# Exploring a minibinder for a bacterial glycoside hydrolase

The binder covers a surface of a bacterial glycoside hydrolase made of strands and neighboring loops, rich in aromatic and acidic side chains. The binder itself is a 69-residue minibinder with two helices.

Target sequence: MSSINFRVVDLFHLDTVNSFQQAANAGLWGVIHKATTGATGSDSAYASRRQPALDAGLLWGAYHFGSNADVTQQVDNFLTIAQPDANTLVALDFEPYSGDQMTLDQAQQFLELIEQQLGRKAVLYSGSLIKQDLGSTINSYFGSHRLWLADYSSSPSVQASWSTYWLWQYTDGSVDLTPNSIAGIPGDSSGNLDCNSFSGTLADLTSEWAS

Starting binder sequence: GKKMTEEDKRKIKQYEKEMAELRKLKAIYTNLYESGKISEETYKVFLEINLAKVGKLAIAKKIILKRYD

Co-folded model of the target and the binder:
Amino acid sequence: MSSINFRVVDLFHLDTVNSFQQAANAGLWGVIHKATTGATGSDSAYASRRQPALDAGLLWGAYHFGSNADVTQQVDNFLTIAQPDANTLVALDFEPYSGDQMTLDQAQQFLELIEQQLGRKAVLYSGSLIKQDLGSTINSYFGSHRLWLADYSSSPSVQASWSTYWLWQYTDGSVDLTPNSIAGIPGDSSGNLDCNSFSGTLADLTSEWAS
Amino acid sequence: GKKMTEEDKRKIKQYEKEMAELRKLKAIYTNLYESGKISEETYKVFLEINLAKVGKLAIAKKIILKRYD
Repeated sequence: MSSINFRVVDLFHLDTVNSFQQAANAGLWGVIHKATTGATGSDSAYASRRQPALDAGLLWGAYHFGSNADVTQQVDNFLTIAQPDANTLVALDFEPYSGDQMTLDQAQQFLELIEQQLGRKAVLYSGSLIKQDLGSTINSYFGSHRLWLADYSSSPSVQASWSTYWLWQYTDGSVDLTPNSIAGIPGDSSGNLDCNSFSGTLADLTSEWAS
Repeated sequence: GKKMTEEDKRKIKQYEKEMAELRKLKAIYTNLYESGKISEETYKVFLEINLAKVGKLAIAKKIILKRYD
């Protein structure tokens, strides 16, 4: 198996960050940080981490953990907390959520409202849920969004609406796919860190990040 | 933030137990391979299956953790 091109971490408040500068020096290119959950939740580490990551020269992104709450309220919560500028990647985290799961229709509505408000498409983060909800259907609307795939196997697969992923979350640190660590960001209390692969150059990632 | 429900805590503990069992099994198969008792082909198939199972459990655990701000 070819080496995995670890370029981006994704983080939330349970991850420890000692130094974004150390991670940038070690070859990290970007950070995508949890901003919000549903209509009212906000990640306590988002606001304080944004400027230090930017100061280290890292690309900065924000993600929303989708729920079955009212979609307009979820968009308002996300944009209020994330405060994305023109260089900020925005992402919808579309995953199972027992009792509160965002529906496929709500995911589409969220993506449409984000595009309307920002003038650009969000990235879709998903794994099992988009595969389950679309099955074998080719859906051109979802397929028009870049895919940030969660698949912790040696042979990742994408749902039929995509030819490939844009970003591949290949481990959370506890799975035997490497690299699974980086200087300056030890991850959660068990040393686990969400690691993402991008197969292009830094110039490619930079031009595509908030496109 | 919300406090984690007892059901979610039990799910996390169960996922961790299953992952630990899969890691123990991987160690057994690695020793069999390194001692020449199974082929490289057999070992690679086992690793793919074991990795996929651990990966699904790890994702399921992270999904629960992300519900809580």

All structures and binding outcomes here are computer predictions, not measurements. Each step alters the working design, meaning the best binder so far.

## Step 1

Problem: What happens on changing the binder's lysine 66 to tyrosine and aspartate 69 to phenylalanine?

Solution: The pair is expected to reduce affinity greatly and is dropped. Lys66, on helix 2, forms salt bridges with target Asp93 and Glu95, while Asp69, in the tail, pairs with target Lys34. Aromatic rings cannot replace those charges, which may explain why the variant has no reliable placement on the target.

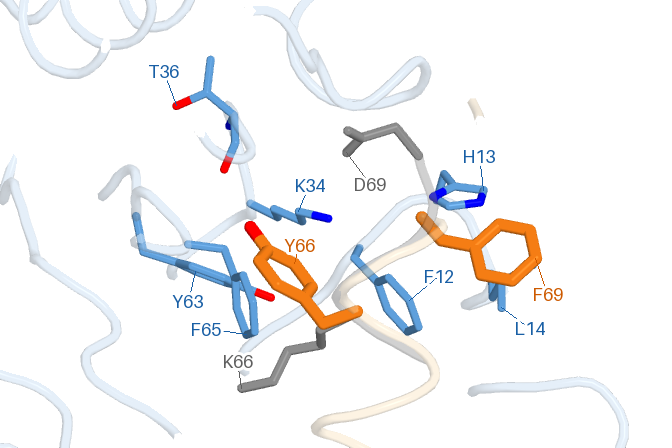
Lysine 66 to tyrosine and aspartate 69 to phenylalanine, overlaid on the earlier pose near target Lys34, Tyr63 and Phe65, with old side chains gray, new ones orange and target residues blue. Throughout, dashed lines are the polar contacts of just the one model drawn; the description keeps to bonds found in a majority of the models.

## Step 2

Problem: How does alanine 20 to glutamate, on helix 1, fare?

Solution: It is computed to be strongly unfavorable, so alanine stays. Ala20 has no consistent contact with the target and the variant's position is uncertain, so the contacts do not explain this result.

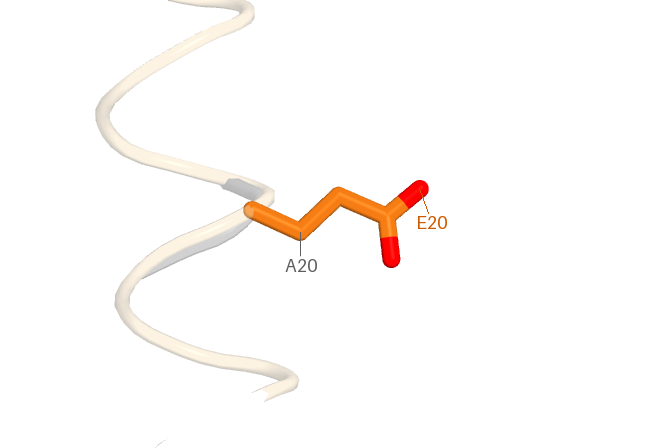
Alanine 20 to glutamate, overlaid on the earlier pose, with no target residue near enough to draw.

## Step 3

Problem: What follows from glycine 55 to proline with leucine 65 to aspartate, both on helix 2?

Solution: Together they are expected to reduce affinity sharply, and neither is kept. Gly55 grazes target Tyr152 and Val175, and Leu65 rests against target Phe12. The variant cannot be placed reliably. Proline may distort the helix, and aspartate suits a nonpolar ring poorly, but either could be responsible.

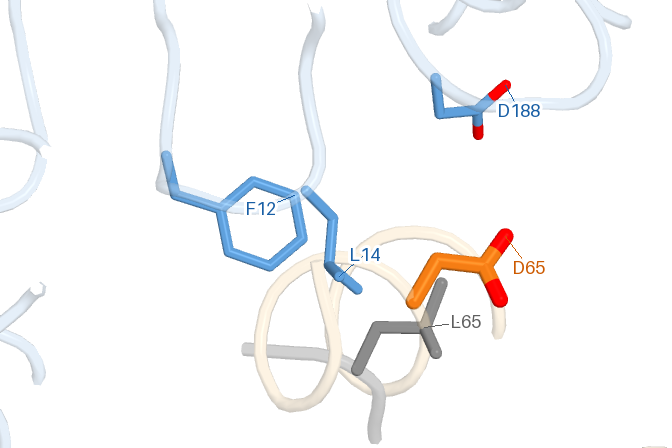
Leucine 65 to aspartate, overlaid on the earlier pose beside target Phe12 and Leu14.

## Step 4

Problem: What about glutamate 48 to aspartate with aspartate 69 to glutamate?

Solution: This exchange is computed to be highly unfavorable and is discarded. Glu48, on helix 2, only brushes target Ser154, whereas Asp69 engages target His13, Lys34 and Thr37. No dependable binding arrangement emerges for the variant. Both charges are preserved, suggesting that side-chain length matters at one or both positions.

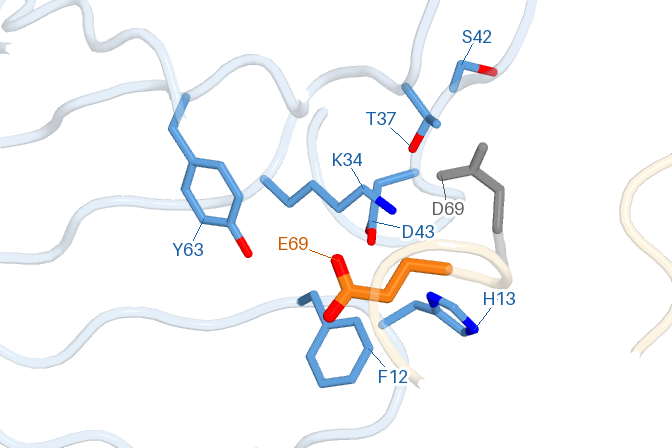
Aspartate 69 to glutamate, overlaid on the earlier pose near target His13, Lys34 and Thr37.

## Step 5

Problem: What does isoleucine 59 to leucine do on helix 2?

Solution: It is expected to enhance affinity and enters the working design. Ile59 lies against target Tyr152; Leu59 keeps that contact and also reaches target Ala150. Leucine branches farther from the backbone, which probably lets the same nonpolar bulk fit this spot better.

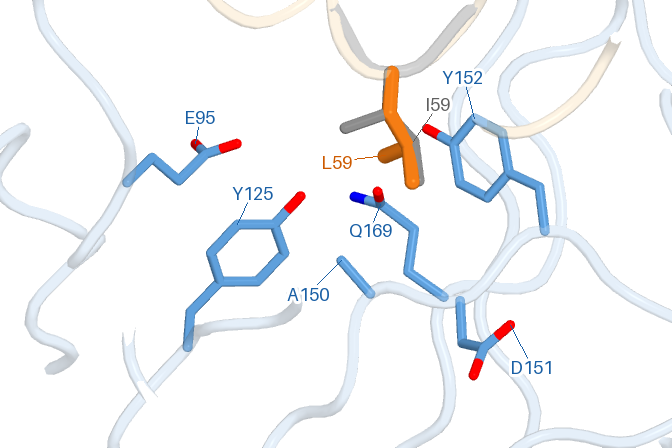
Isoleucine 59 to leucine, near target Tyr125, Ala150 and Tyr152.

## Step 6

Problem: How do leucine 59 to valine and arginine 67 to histidine fare together?

Solution: They are computed to be very unfavorable, so Leu59 and Arg67 remain. The shorter Val59 touches target Tyr152 but loses Ala150. At the end of helix 2, His67 retains arginine's packing against target Phe65 and Tyr97 and adds a hydrogen bond to Asp100. Lost packing at position 59 may outweigh that bond, though the effects are not separated.

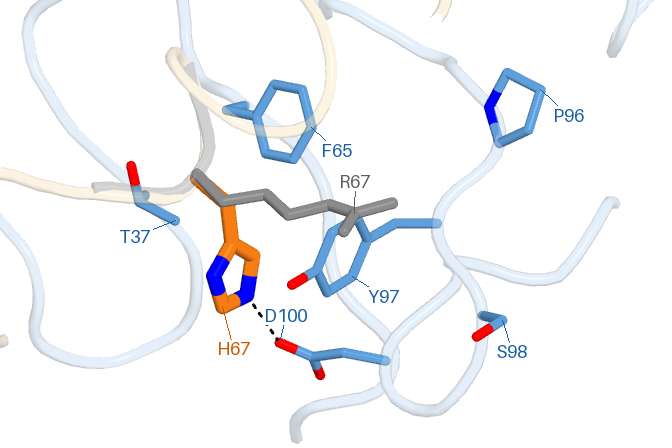
Arginine 67 to histidine, beside target Phe65, Tyr97 and Asp100.

## Step 7

Problem: What comes of leucine 51 to glutamate with lysine 66 to arginine?

Solution: The substitutions are expected to reduce affinity greatly and are set aside. Leu51, on helix 2, nestles among target Ser153, Ser154, Val175, Asp176 and Leu177, while Glu51 merely skims Val175 and the like-charged Asp176. Arg66 keeps the salt bridge to target Glu95 and gains others to Asp10 and Asp194, but gives up Asp93 and Tyr63. The new charge pairs apparently cannot offset the combined losses.

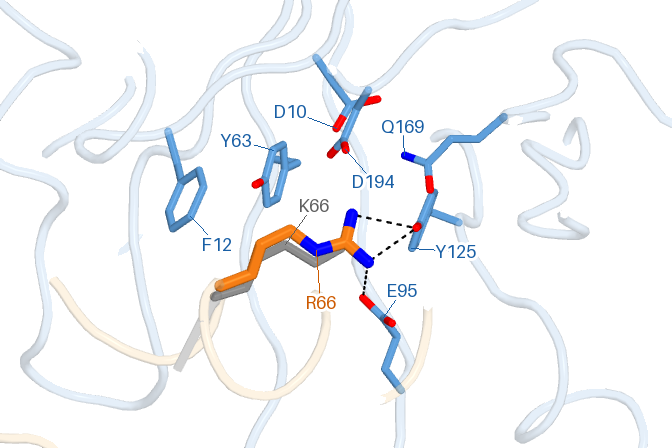
Lysine 66 to arginine, among target Asp10, Tyr63, Glu95 and Asp194.

## Step 8

Problem: What is the effect of lysine 11 to methionine with leucine 65 to alanine?

Solution: The combination is computed to be unfavorable and is not retained. On helix 1, Met11 loses lysine's faint contact with target Ser98. Ala65 scarcely reaches target Phe12, against which leucine packs, and binder Leu51 loses its packing with target Asp176. Reduced nonpolar contact at position 65 is a plausible cause, though it is not tested alone.

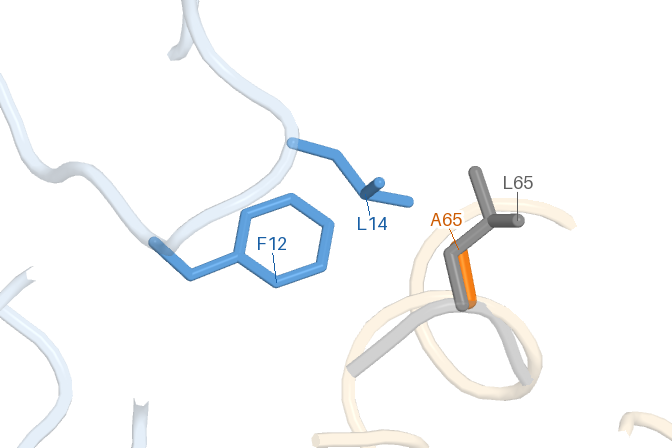
Leucine 65 to alanine, beside target Phe12 and Leu14.

## Step 9

Problem: How does the design respond to lysine 62 to tyrosine, on helix 2?

Solution: Tyrosine is expected to reduce affinity sharply, so lysine stays. Lys62 lies against target Asp194 and forms a salt bridge with it. The variant has no trustworthy placement, perhaps because a bulky neutral ring cannot complement that acid.

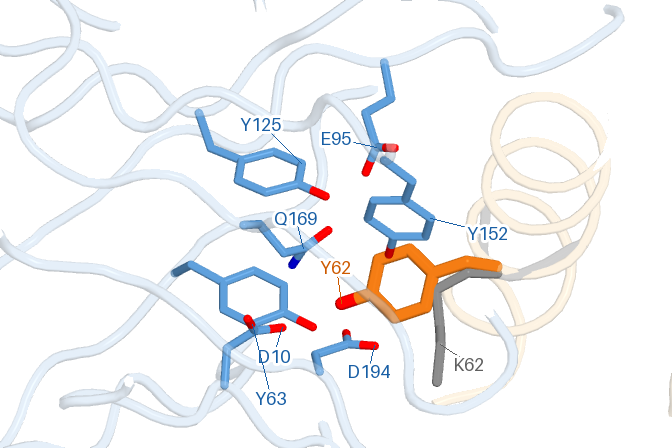
Lysine 62 to tyrosine, overlaid on the earlier pose near target Tyr152, Gln169 and Asp194.

## Step 10

Problem: What happens with arginine 67 to tyrosine and aspartate 69 to asparagine?

Solution: The pair is computed to be favorable, and both join the working design. Tyr67 keeps the contacts with target Phe65 and Tyr97, adds packing against Thr37 and Asp100, and hydrogen-bonds to both, using a backbone bond for Thr37. Asn69 trades the salt bridge with target Lys34 for a hydrogen bond and loses the bonds to His13, Thr37 and Ser42.

Nearby, binder Ile63, Leu65 and Tyr68 gain contacts with target Phe65, Leu14 and Tyr97, respectively. Tyrosine's ring and hydroxyl seem suited to this aromatic and polar patch, but neither substitution can take sole credit.

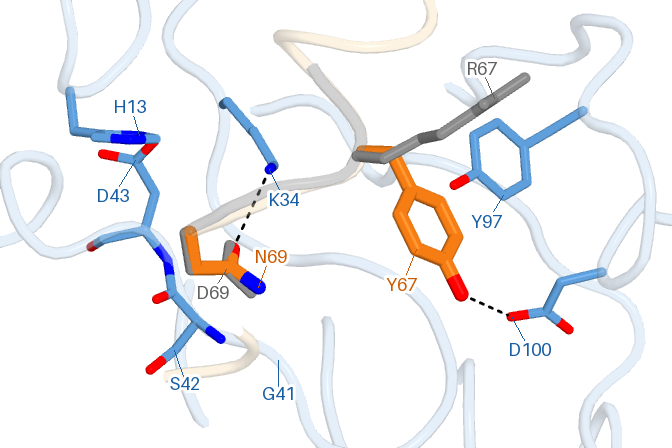
Arginine 67 to tyrosine and aspartate 69 to asparagine, near target Lys34, Ser42, Tyr97 and Asp100.

## Step 11

Problem: What does glutamate 48 to leucine do?

Solution: Leucine is computed to be strongly unfavorable and is dropped. The variant's position is uncertain, and Glu48's light touch on target Ser154 does not explain so large an effect.

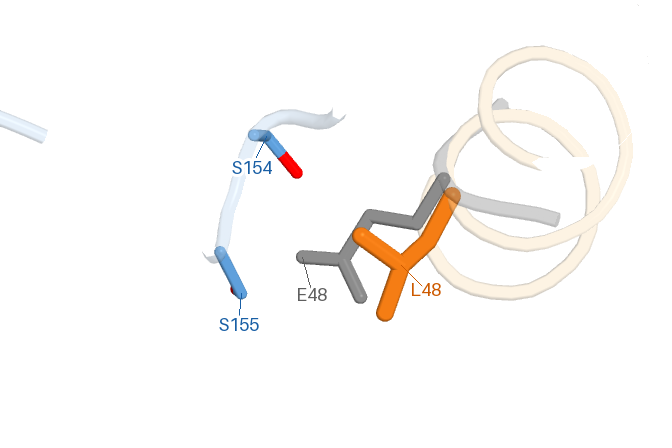
Glutamate 48 to leucine, overlaid on the earlier pose beside target Ser154 and Ser155.

## Step 12

Problem: How does lysine 26 to asparagine, on helix 1, fare?

Solution: It is expected to reduce affinity and is not kept. Lys26 forms a salt bridge with target Asp176, which the shorter, neutral asparagine hardly reaches. Binder Lys62 gains target Phe12 but loses Asp172, while binder Leu59 and Lys66 lose target Ala150 and Tyr125, respectively. The bridge may therefore help seat the whole binder.

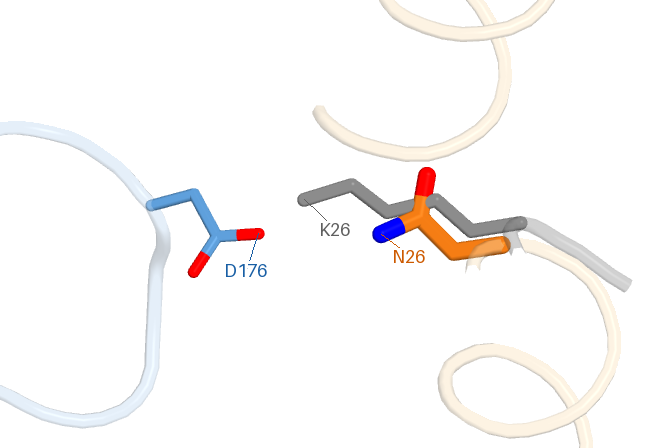
Lysine 26 to asparagine, beside target Asp176.

## Step 13

Problem: What about lysine 26 to tyrosine?

Solution: This substitution is computed to be highly unfavorable, leaving Lys26 in place. The variant finds no reliable position. Tyrosine, like asparagine, cannot form the salt bridge to target Asp176, and its bulk may add a further cost.

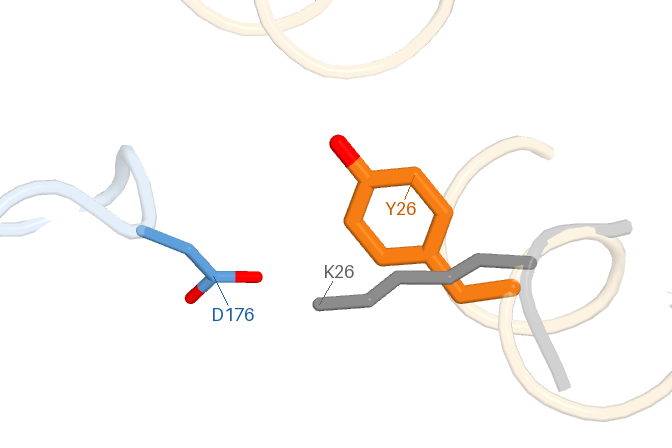
Lysine 26 to tyrosine, overlaid on the earlier pose beside target Asp176.

## Step 14

Problem: What follows from asparagine 69 to glutamine?

Solution: Glutamine is expected to reduce affinity greatly and is discarded. Gln69 makes a backbone hydrogen bond to target His13 but loses asparagine's bond to Lys34 and its packing against Gly41 and Ser42. Binder Lys62, Lys66 and Tyr67 also lose contacts. Since the amide group is unchanged, the extra length probably fits poorly.

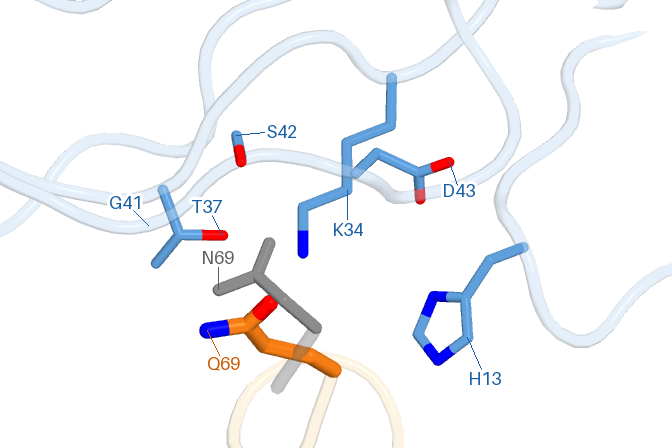
Asparagine 69 to glutamine, near target His13, Lys34, Gly41 and Ser42.

## Step 15

Problem: What comes of valine 54 to phenylalanine with asparagine 69 to aspartate?

Solution: Together they are expected to enhance affinity, and both are kept. On helix 2, Val54 only grazes target Val175, whereas the larger Phe54 rests against Ser174 and Val175. Asp69 restores the salt bridge to target Lys34 and the hydrogen bonds to His13 and Ser42. Binder Asp8 gains packing with target Tyr97, binder Glu48 bonds to target Ser155, and binder Lys62 exchanges target Asp172 for Phe12. Fuller packing and restored charge may both contribute.

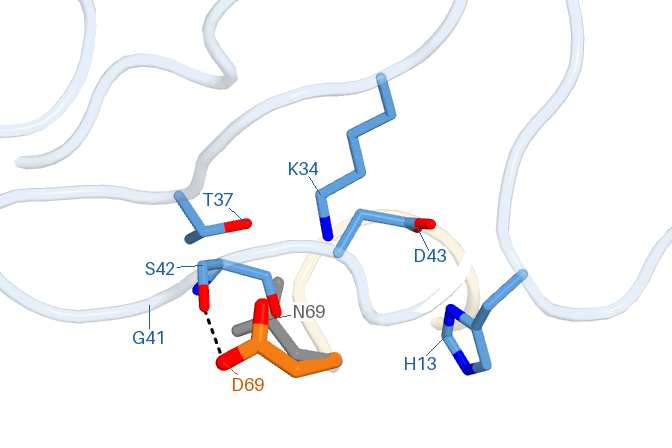
Asparagine 69 to aspartate, near target His13, Lys34, Gly41 and Ser42.

## The final design

The best design overall comes from step 15 and is predicted to bind far better than the start. It carries valine 54 to phenylalanine, isoleucine 59 to leucine and arginine 67 to tyrosine, with position 69 back at aspartate.

Final binder sequence: GKKMTEEDKRKIKQYEKEMAELRKLKAIYTNLYESGKISEETYKVFLEINLAKFGKLALAKKIILKYYD

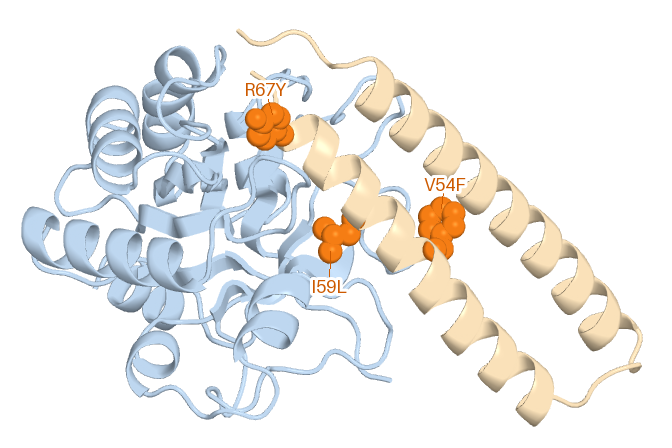
The final complex, with the target pale blue, the binder pale orange and side chains that differ from the start as orange spheres.

## What this target wants

The predictions favor an interface carried mainly by helix 2 and the tail, with complementary charges. Binder Lys62 pairs with target Asp194, binder Lys66 with target Asp93 and Glu95, and Lys26 of helix 1 with target Asp176. Position 69 favors a short polar side chain, aspartate or asparagine, facing target Lys34.

They also favor well-fitted nonpolar side chains, most clearly leucine at 59 against target Ala150 and Tyr152. Evidence from paired substitutions supports leucine at 51 and phenylalanine at 54 near target Val175, leucine at 65 against target Phe12, and tyrosine at 67 beside target Phe65, Tyr97 and Asp100.

The predictions argue against neutral replacements for the interface lysines, longer side chains at 69 and, less certainly, shrinking or charging the leucines or putting proline in helix 2. They also favor leaving binder Ala20 and Glu48 alone, showing that a residue with little target contact is not necessarily free to change.